Researcher: The target is a DUF2247 family protein from Lactobacillaceae: MNLITLKDLRAKRLTYNWETIYVGMEMAYFTIQAISDYAVEPMEGGINDEFINQLAWGVEDEDSSRILFEIKCHFNLVSEKNNDEYKLENRKLRFVYLPKLNDEVTDDKKLLDEIEKFYDNQGYPEDMNTFIEYMPQDSYTNCKILILRFHEFLNLEGEQLRLI

The starting nanobody is: QVQLVETGGGLVQPGGSLRLSCTASGFTFSKTLMHWVRQAPGKGLEWLSSILAKGEYTSYADSVKGRFTISRDNAKNTLYLQMNSLQPDDTAVYFCARDEILEVGKVLLYWGQGTQVTVSS

This is the structural model for those sequences.
Amino acid sequence: MNLITLKDLRAKRLTYNWETIYVGMEMAYFTIQAISDYAVEPMEGGINDEFINQLAWGVEDEDSSRILFEIKCHFNLVSEKNNDEYKLENRKLRFVYLPKLNDEVTDDKKLLDEIEKFYDNQGYPEDMNTFIEYMPQDSYTNCKILILRFHEFLNLEGEQLRLI
Amino acid sequence: QVQLVETGGGLVQPGGSLRLSCTASGFTFSKTLMHWVRQAPGKGLEWLSSILAKGEYTSYADSVKGRFTISRDNAKNTLYLQMNSLQPDDTAVYFCARDEILEVGKVLLYWGQGTQVTVSS
């Protein structure tokens, strides 16, 4: 499964800013390219900022931790994972990632394996527990039921995020 | 108080058809994932089909795919199972069930008394 891009955010009609880029980098939704891709937008809008211009020229993977710190400081970003705005940005990015994963992975077992990897990497988000294969299951539960719970989760998530 | 009432069972010849109904009350049916399961004589529960709350996605066990169709009418709080090309091994008590998520990591299942389907010549 490929990581998400700014194009994916636009397809979901999600607004994004430097906070989105910062959270998405820290939570591993984006490649480093997202920093440069986003930096181009204010430049094309007429913003003349030396730091933004540098980011638009490109950044290297080995610089990612330093660059993220500089972005945080330059734009006075909220960096606390416990902060509500941070959590909201992370939740929005999840709603870009998981539907894309669902579209790209057609095999039910492989899809559940990828959802489980995401769940593990994101720190075991409690609202995803009902469709994680290694969680305790009733005897009638199978992969098809877990996929249905996942789809219902996505429907509910889409509805809730519209209200925010 | 949650209630699920299955109807539409009966005796049918091989190759025949039946339509089961499940009328729901005591919960918000239109927001609930629903299932059909059955229990044949001397067997455990077998999952047959499920449908999302809005009806936009359905899933079937391999044993019934192509012969059975799940549907719902949220205005009437009713779940349906159209069963075609019935065979003797479809003989069972059929139950509808709801899948309610109480809190993170817990799923509560409720089901009715069931309706008997007997396929015999």
């Amino acid at each position: 499964m490929n990581l998400i891009t700014l194009k994916d955010l636009r397809a979901k009609r999600l607004t994004y800013n430097w906070e989105t880029i910062y959270v998405g980098m820290e939570m591993a939704y984006f490649t480093i390219q997202a920093i440069s891709d986003y930096a181009v937008e204010p430049m094309e809008g007429g913003i003349n900022d030396e730091f933004i211009n540098q980011l638009a020229w490109g950044v290297e993977d080995e610089d990612s931790s330093r660059i993220l710190f500089e972005i945080k400081c330059h734009f006075n970003l909220v960096s606390e994972k416990n902060n509500d705005e941070y959590k909201l940005e992370n939740r929005k990015l999840r709603f870009v990632y998981l539907p894309k994963l669902n579209d790209e992975v057609t095999d039910d077992k492989k899809l559940l394996d990828e959802i489980e990897k995401f769940y593990d990497n994101q720190g075991y988000p409690e609202d995803m527990n009902t469709f994680i294969e290694y969680m305790p299951q009733d005897s009638y539960t199978n992969c098809k039921i877990l996929i249905l719970r996942f789809h219902e989760f996505l429907n509910l998530e889409g509805e809730q995020l519209r209200l925010i | 108080q949650v209630q699920l009432v299955e109807t539409g069972g009966g005796l049918v010849q091989p190759g025949g058809s039946l339509r089961l109904s499940c009328t729901a009350s005591g919960f918000t049916f239109s927001k609930t994932l629903m299932h059909w399961v059955r229990q044949a004589p001397g067997k455990g529960l077998e999952w047959l089909s499920s449908i999302l709350a809005k009806g936009e996605y359905t899933s079937y066990a391999d044993s019934v795919k192509g012969r059975f169709t799940i549907s719902r009418d949220n205005a009437k709080n009713t779940l349906y199972l159209q069963m075609n090309s019935l065979q003797p091994d479809d003989t069972a008590v059929y139950f509808c069930a709801r899948d309610e998520i109480l809190e993170v990591g817990k799923v509560l299942l409720y089901w009715g008394q069931g309706t008997q389907v007997t396929v015999s010549s």

Modeller: All structures and binding outcomes here are predicted from modelled complexes, not measured.

Researcher: Numbering each chain sequentially, the first mutant is S59M, at a CDR2 serine resting against target L148. How does it fare?

Modeller: It is a poorer predicted binder than the start, with no reliable placement on the target. Methionine may be too long for the space beside L148.

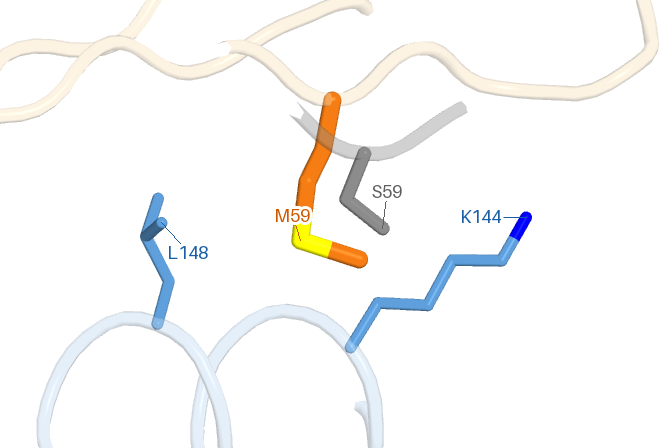
S59M near target K144 and L148, with the old side chain gray, the new one orange and target residues blue. These views use one predicted model apiece and draw its polar contacts as dashes; only those that persist from model to model count as bonds in the text.

Researcher: What about Y57T/D99Y/V104K/G105N? In CDR2, Y57 lies against target L148 and H151. In CDR3, D99 forms a salt bridge with target R149, while V104 and G105 graze the surface around target N129.

Modeller: The set is predicted to be harmful, and its binding geometry is uncertain. Losing the charge pair is a plausible cause, but no substitution is isolated.

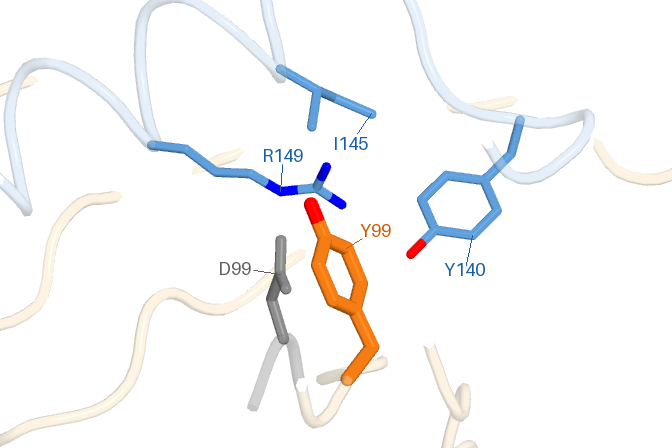
D99Y overlaid on the earlier pose, with target Y140, I145 and R149.

Researcher: E56H replaces a CDR2 glutamate that hydrogen-bonds to target N155. What happens?

Modeller: That gives a poorer predicted binder, without a dependable pose. Histidine's shorter, stiffer side chain may fail to reproduce the bond.

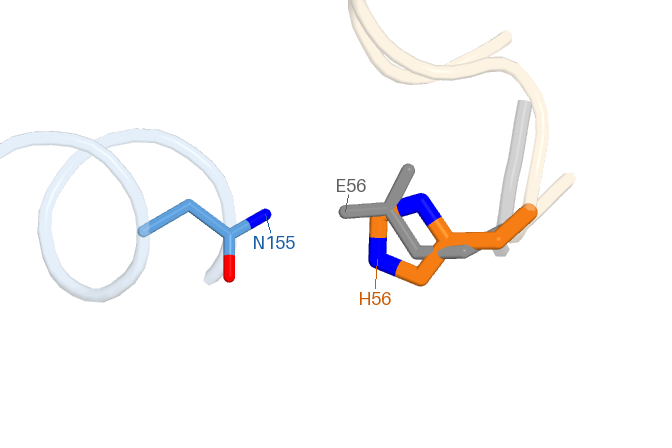
E56H beside target N155.

Researcher: And L52N/D99E/K106N/V107W? CDR2's L52 contacts target L148 and E152. In CDR3, D99 pairs with target R149, K106 brushes target T130, and V107 touches both.

Modeller: Together they are predicted to be harmful, and the new contacts are unresolved. Glutamate keeps the charge, but its extra length and the bulky tryptophan could crowd R149. The other substitutions may also contribute.

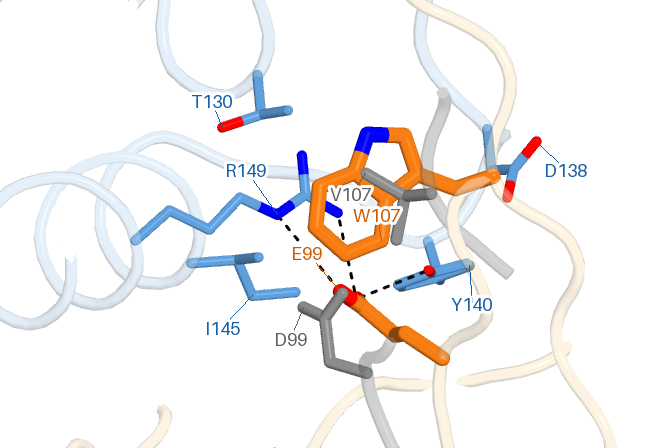
V107W and D99E with target T130, D138, Y140, I145 and R149.

Researcher: L33 in CDR1 sits against target L148 and R149. What does L33W do?

Modeller: It makes a poorer predicted binder, with no clear docking arrangement. Leucine probably fits the nonpolar parts of those side chains closely, leaving little room for an indole ring.

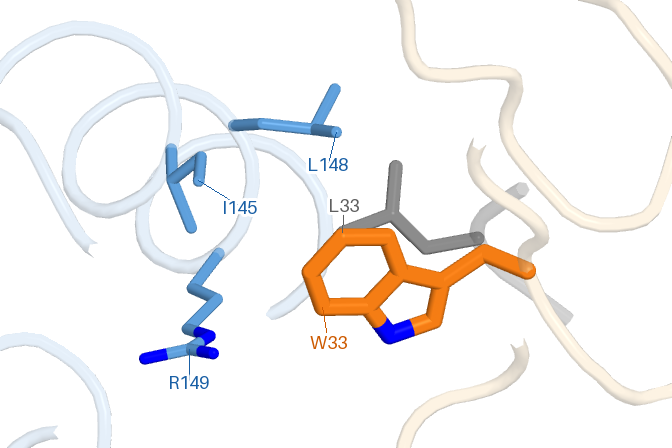
L33W near target I145, L148 and R149.

Researcher: Also in CDR1, H35Y changes a histidine touching target I145. What is the result?

Modeller: Tyrosine is predicted to be harmful. The complex is too uncertain to interpret, though the longer side chain might push against that target helix.

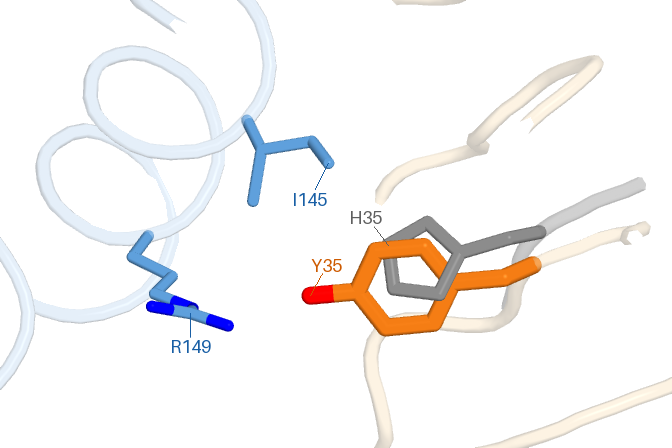
H35Y with target I145 and R149.

Researcher: How about L52W, at the CDR2 leucine lying on target L148 and E152?

Modeller: This is a poorer predicted binder, so the start remains the current lead. No trustworthy pose emerges; a large ring could hold CDR2 away from the helix.

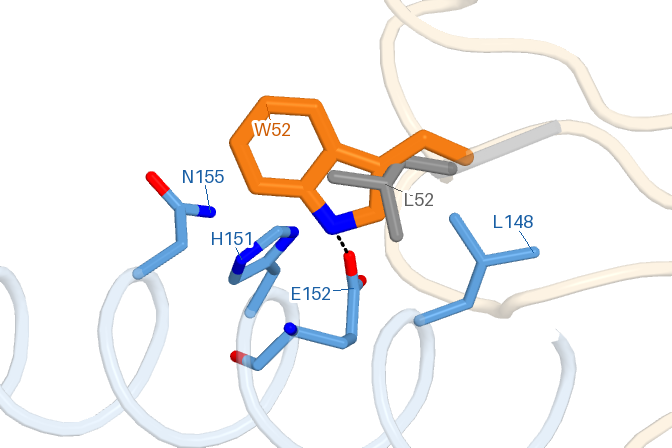
L52W facing target L148, H151, E152 and N155.

Researcher: A53G removes a methyl group from CDR2, where alanine only skims target E152. What follows?

Modeller: The mutant is a better predicted binder and becomes the current lead. G53 makes a backbone hydrogen bond to E152, although binder Y57 loses its packing against target L148 and H151. Glycine's small size and flexibility probably let the backbone turn toward the helix.

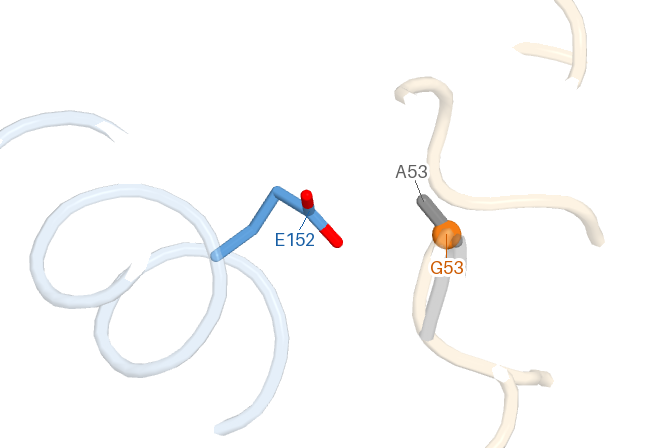
A53G beside target E152.

Researcher: In that lead, binder L52 touches target L148, H151 and E152. What does L52M give?

Modeller: A poorer predicted binder. Methionine touches the same residues, and binder L109 gains a backbone hydrogen bond to target D138, so the contacts do not explain the decline.

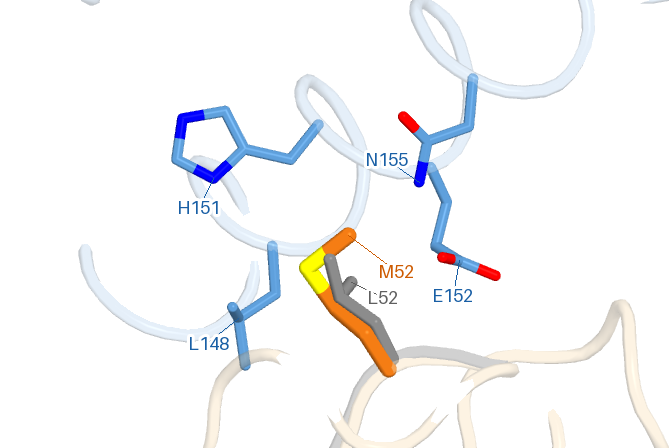
L52M with target L148, H151, E152 and N155.

Researcher: E56L puts leucine in place of the CDR2 glutamate bonded to target N155. How does it compare?

Modeller: It is predicted to be very harmful, and the nanobody cannot be placed reliably. Leucine's side chain cannot hydrogen-bond. Taken with E56H, this suggests that glutamate's reach and polar tip both matter.

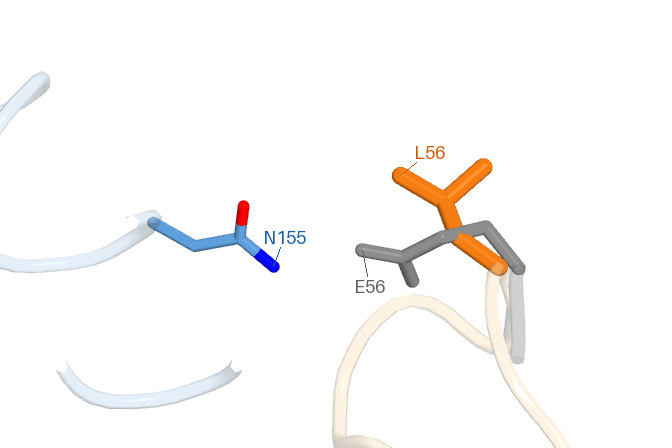
E56L beside target N155.

Researcher: And L52T, at the binder leucine contacting target L148, H151 and E152?

Modeller: Threonine is predicted to be helpful and joins A53G in the current lead. It keeps only the L148 contact, while binder Y57 regains target H151 and binder L108 meets target D138. Since methionine and tryptophan both fare worse than leucine, a compact residue may let its neighbors settle closer. Asparagine appears only alongside other substitutions, so it does not test that idea.

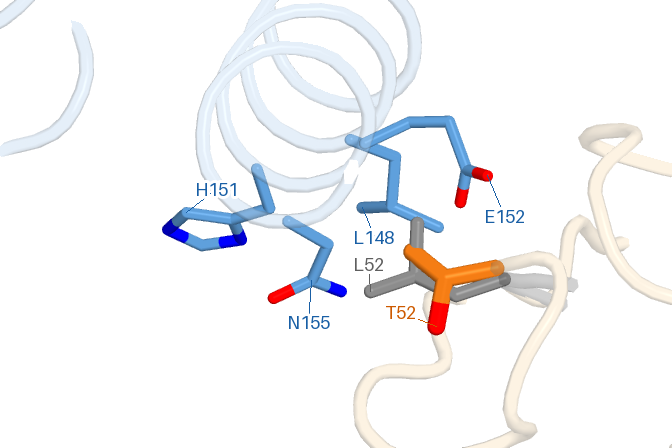
L52T facing target L148, H151, E152 and N155.

Researcher: Consider S50Y/D99Y/L108D/L109F. CDR2's S50 lightly touches target I145 and L148. In CDR3, D99 pairs with target R149, L108 rests on target D138, and L109 contacts target Y140 while making a backbone hydrogen bond to D138.

Modeller: That is a much poorer predicted binder, lacking a credible pose. Both mutants containing D99Y lose ground, which hints at the salt bridge's value. However, Y50 could cause crowding and binder D108 could repel target D138.

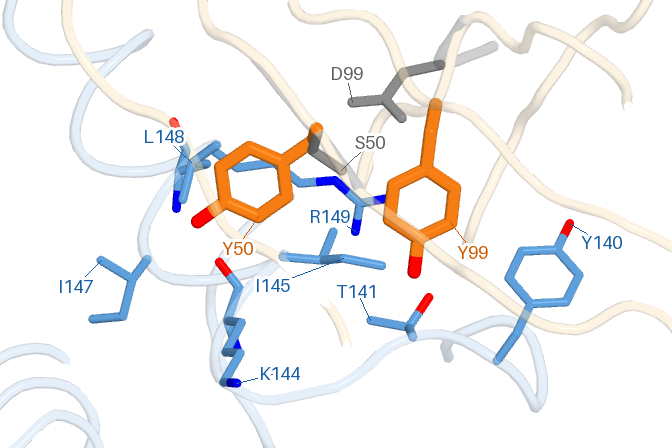
S50Y and D99Y overlaid on the earlier pose, with target residues including Y140, I145, L148 and R149.

Researcher: What about L33H, at the CDR1 leucine against target L148 and R149?

Modeller: Histidine is predicted to be very harmful, leaving the binding mode undefined. A flat, polar ring probably replaces leucine's nonpolar packing badly.

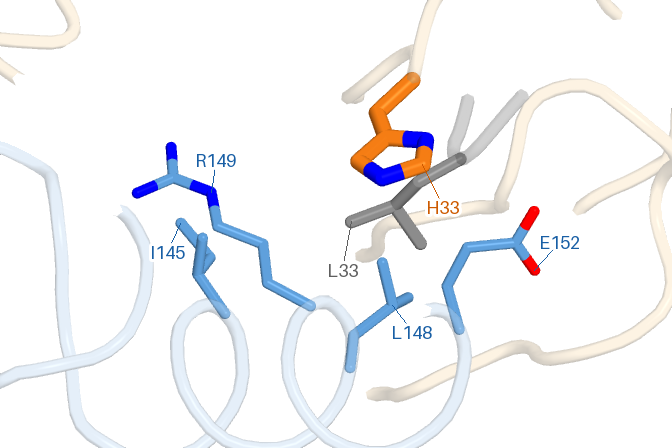
L33H near target I145, L148, R149 and E152.

Researcher: S50K changes only the CDR2 serine that grazes target I145 and L148. How does it do?

Modeller: It is a far poorer predicted binder, with no convincing placement. Lysine may force a long, charged chain into a tight nonpolar space near positive target residues K144 and R149. Limited room would also fit the mutant containing S50Y.

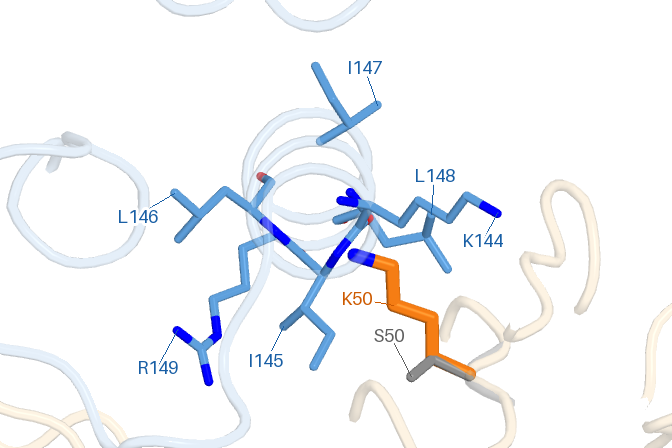
S50K overlaid on the earlier pose, with target K144 through R149.

Researcher: What comes of Y57Q/E103G/V104G/L108Q? CDR2's Y57 leans on target H151. In CDR3, E103 has no lasting contact, V104 skims target N129 and M135, and L108 touches target D138.

Modeller: This better predicted binder becomes the current lead, with all four carried forward. Q57 keeps the H151 contact and adds a hydrogen bond to target N155, while binder T52 gains packing against target E152. The three new CDR3 residues make little or no contact. Glutamine's amide suits an asparagine partner and may explain the gain, but the credit belongs to the set.

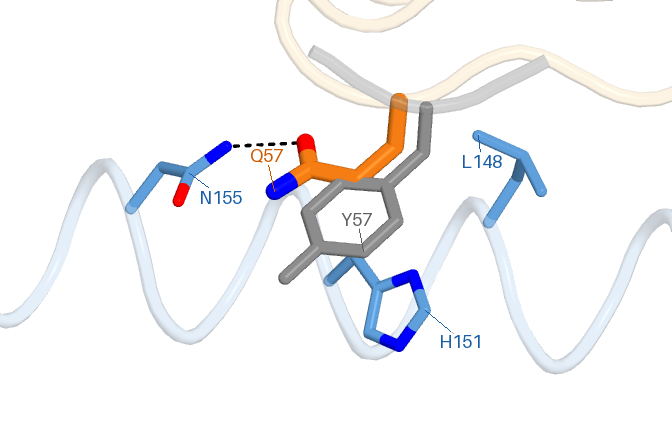
Y57Q with target L148, H151 and N155.

Researcher: And T28D/T32Y/Q57L/K106G? CDR1's T28 and CDR3's K106 have no stable contacts, binder T32 brushes target E152, and binder Q57 engages target H151 and N155.

Modeller: The combination is predicted to be very harmful. L57 packs against target L148 and H151 but loses the N155 bond; the other new residues make little or no contact. Binder K31, T52 and I101 lose contact with target L156, E152 and T130, respectively, and binder K65 approaches the similarly charged target K144. These shifts may outweigh new packing elsewhere, though no single substitution can be blamed.

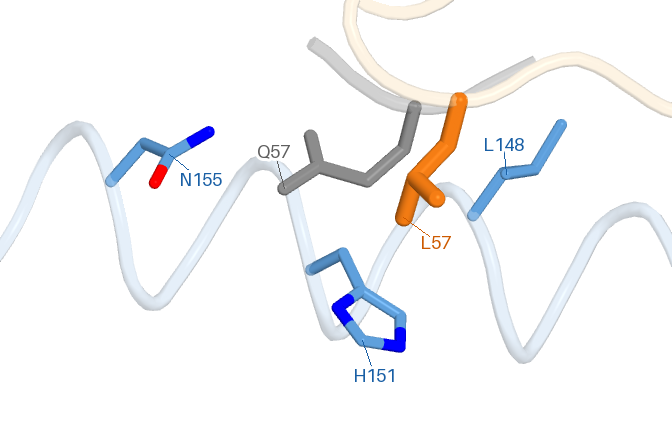
Q57L with target L148, H151 and N155.

Researcher: What does L33W do in the current lead, where the CDR1 leucine still contacts target L148 and R149?

Modeller: It yields a much poorer predicted binder, again without a reliable pose. The retained substitutions apparently open no room for tryptophan.

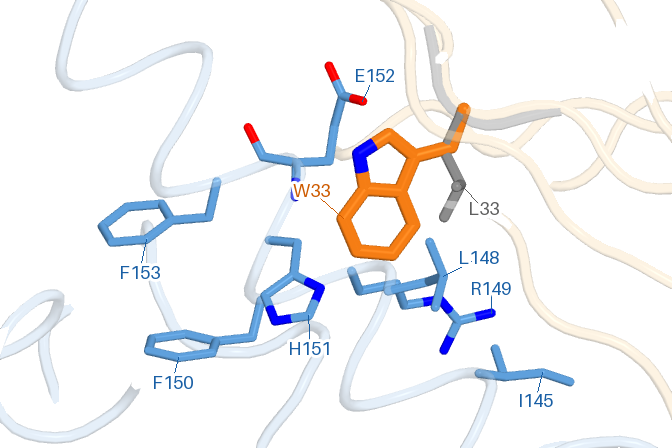
L33W overlaid on the earlier pose, with target residues including I145, L148, R149 and E152.

Researcher: Which design is best overall?

Modeller: L52T/A53G/Y57Q/E103G/V104G/L108Q, a far better predicted binder than the start, with a confidently modelled interface: QVQLVETGGGLVQPGGSLRLSCTASGFTFSKTLMHWVRQAPGKGLEWLSSITGKGEQTSYADSVKGRFTISRDNAKNTLYLQMNSLQPDDTAVYFCARDEILGGGKVQLYWGQGTQVTVSS

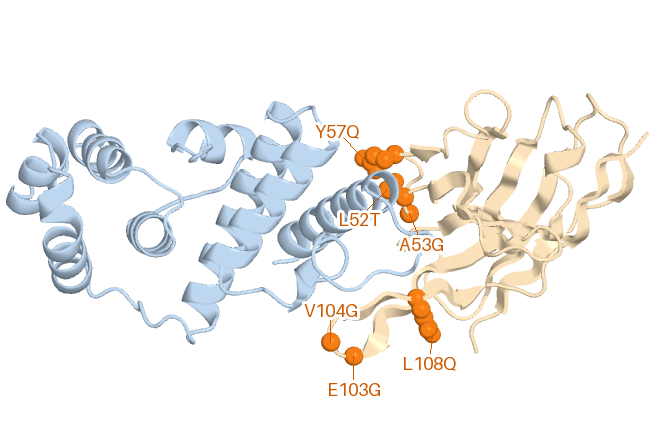
The whole final complex, with the target pale blue, the binder pale orange and side chains differing from the start as orange spheres.

Researcher: What does this target want from a binder?

Modeller: The predictions favor modest side chains around target I145, L148 and R149: leucine at binder position 33 and serines at 50 and 59. Along target H151 to N155, they favor a compact, polar CDR2, with T52, a backbone bond from G53 and probably Q57. E56 is preferred to histidine or leucine, although its bond is not among the final contacts.

Binder K54, D62 and D99 form salt bridges with target E159, K144 and R149, respectively, while binder K31, W47, I101, V107 and L109 supply packing. None of these is varied alone, so their importance is inferred from the structure.

The predictions favor keeping those charge pairs and avoiding added bulk at binder positions 33, 35, 50, 52 and 59, a polar ring at 33, or the loss of polar partners for target N155.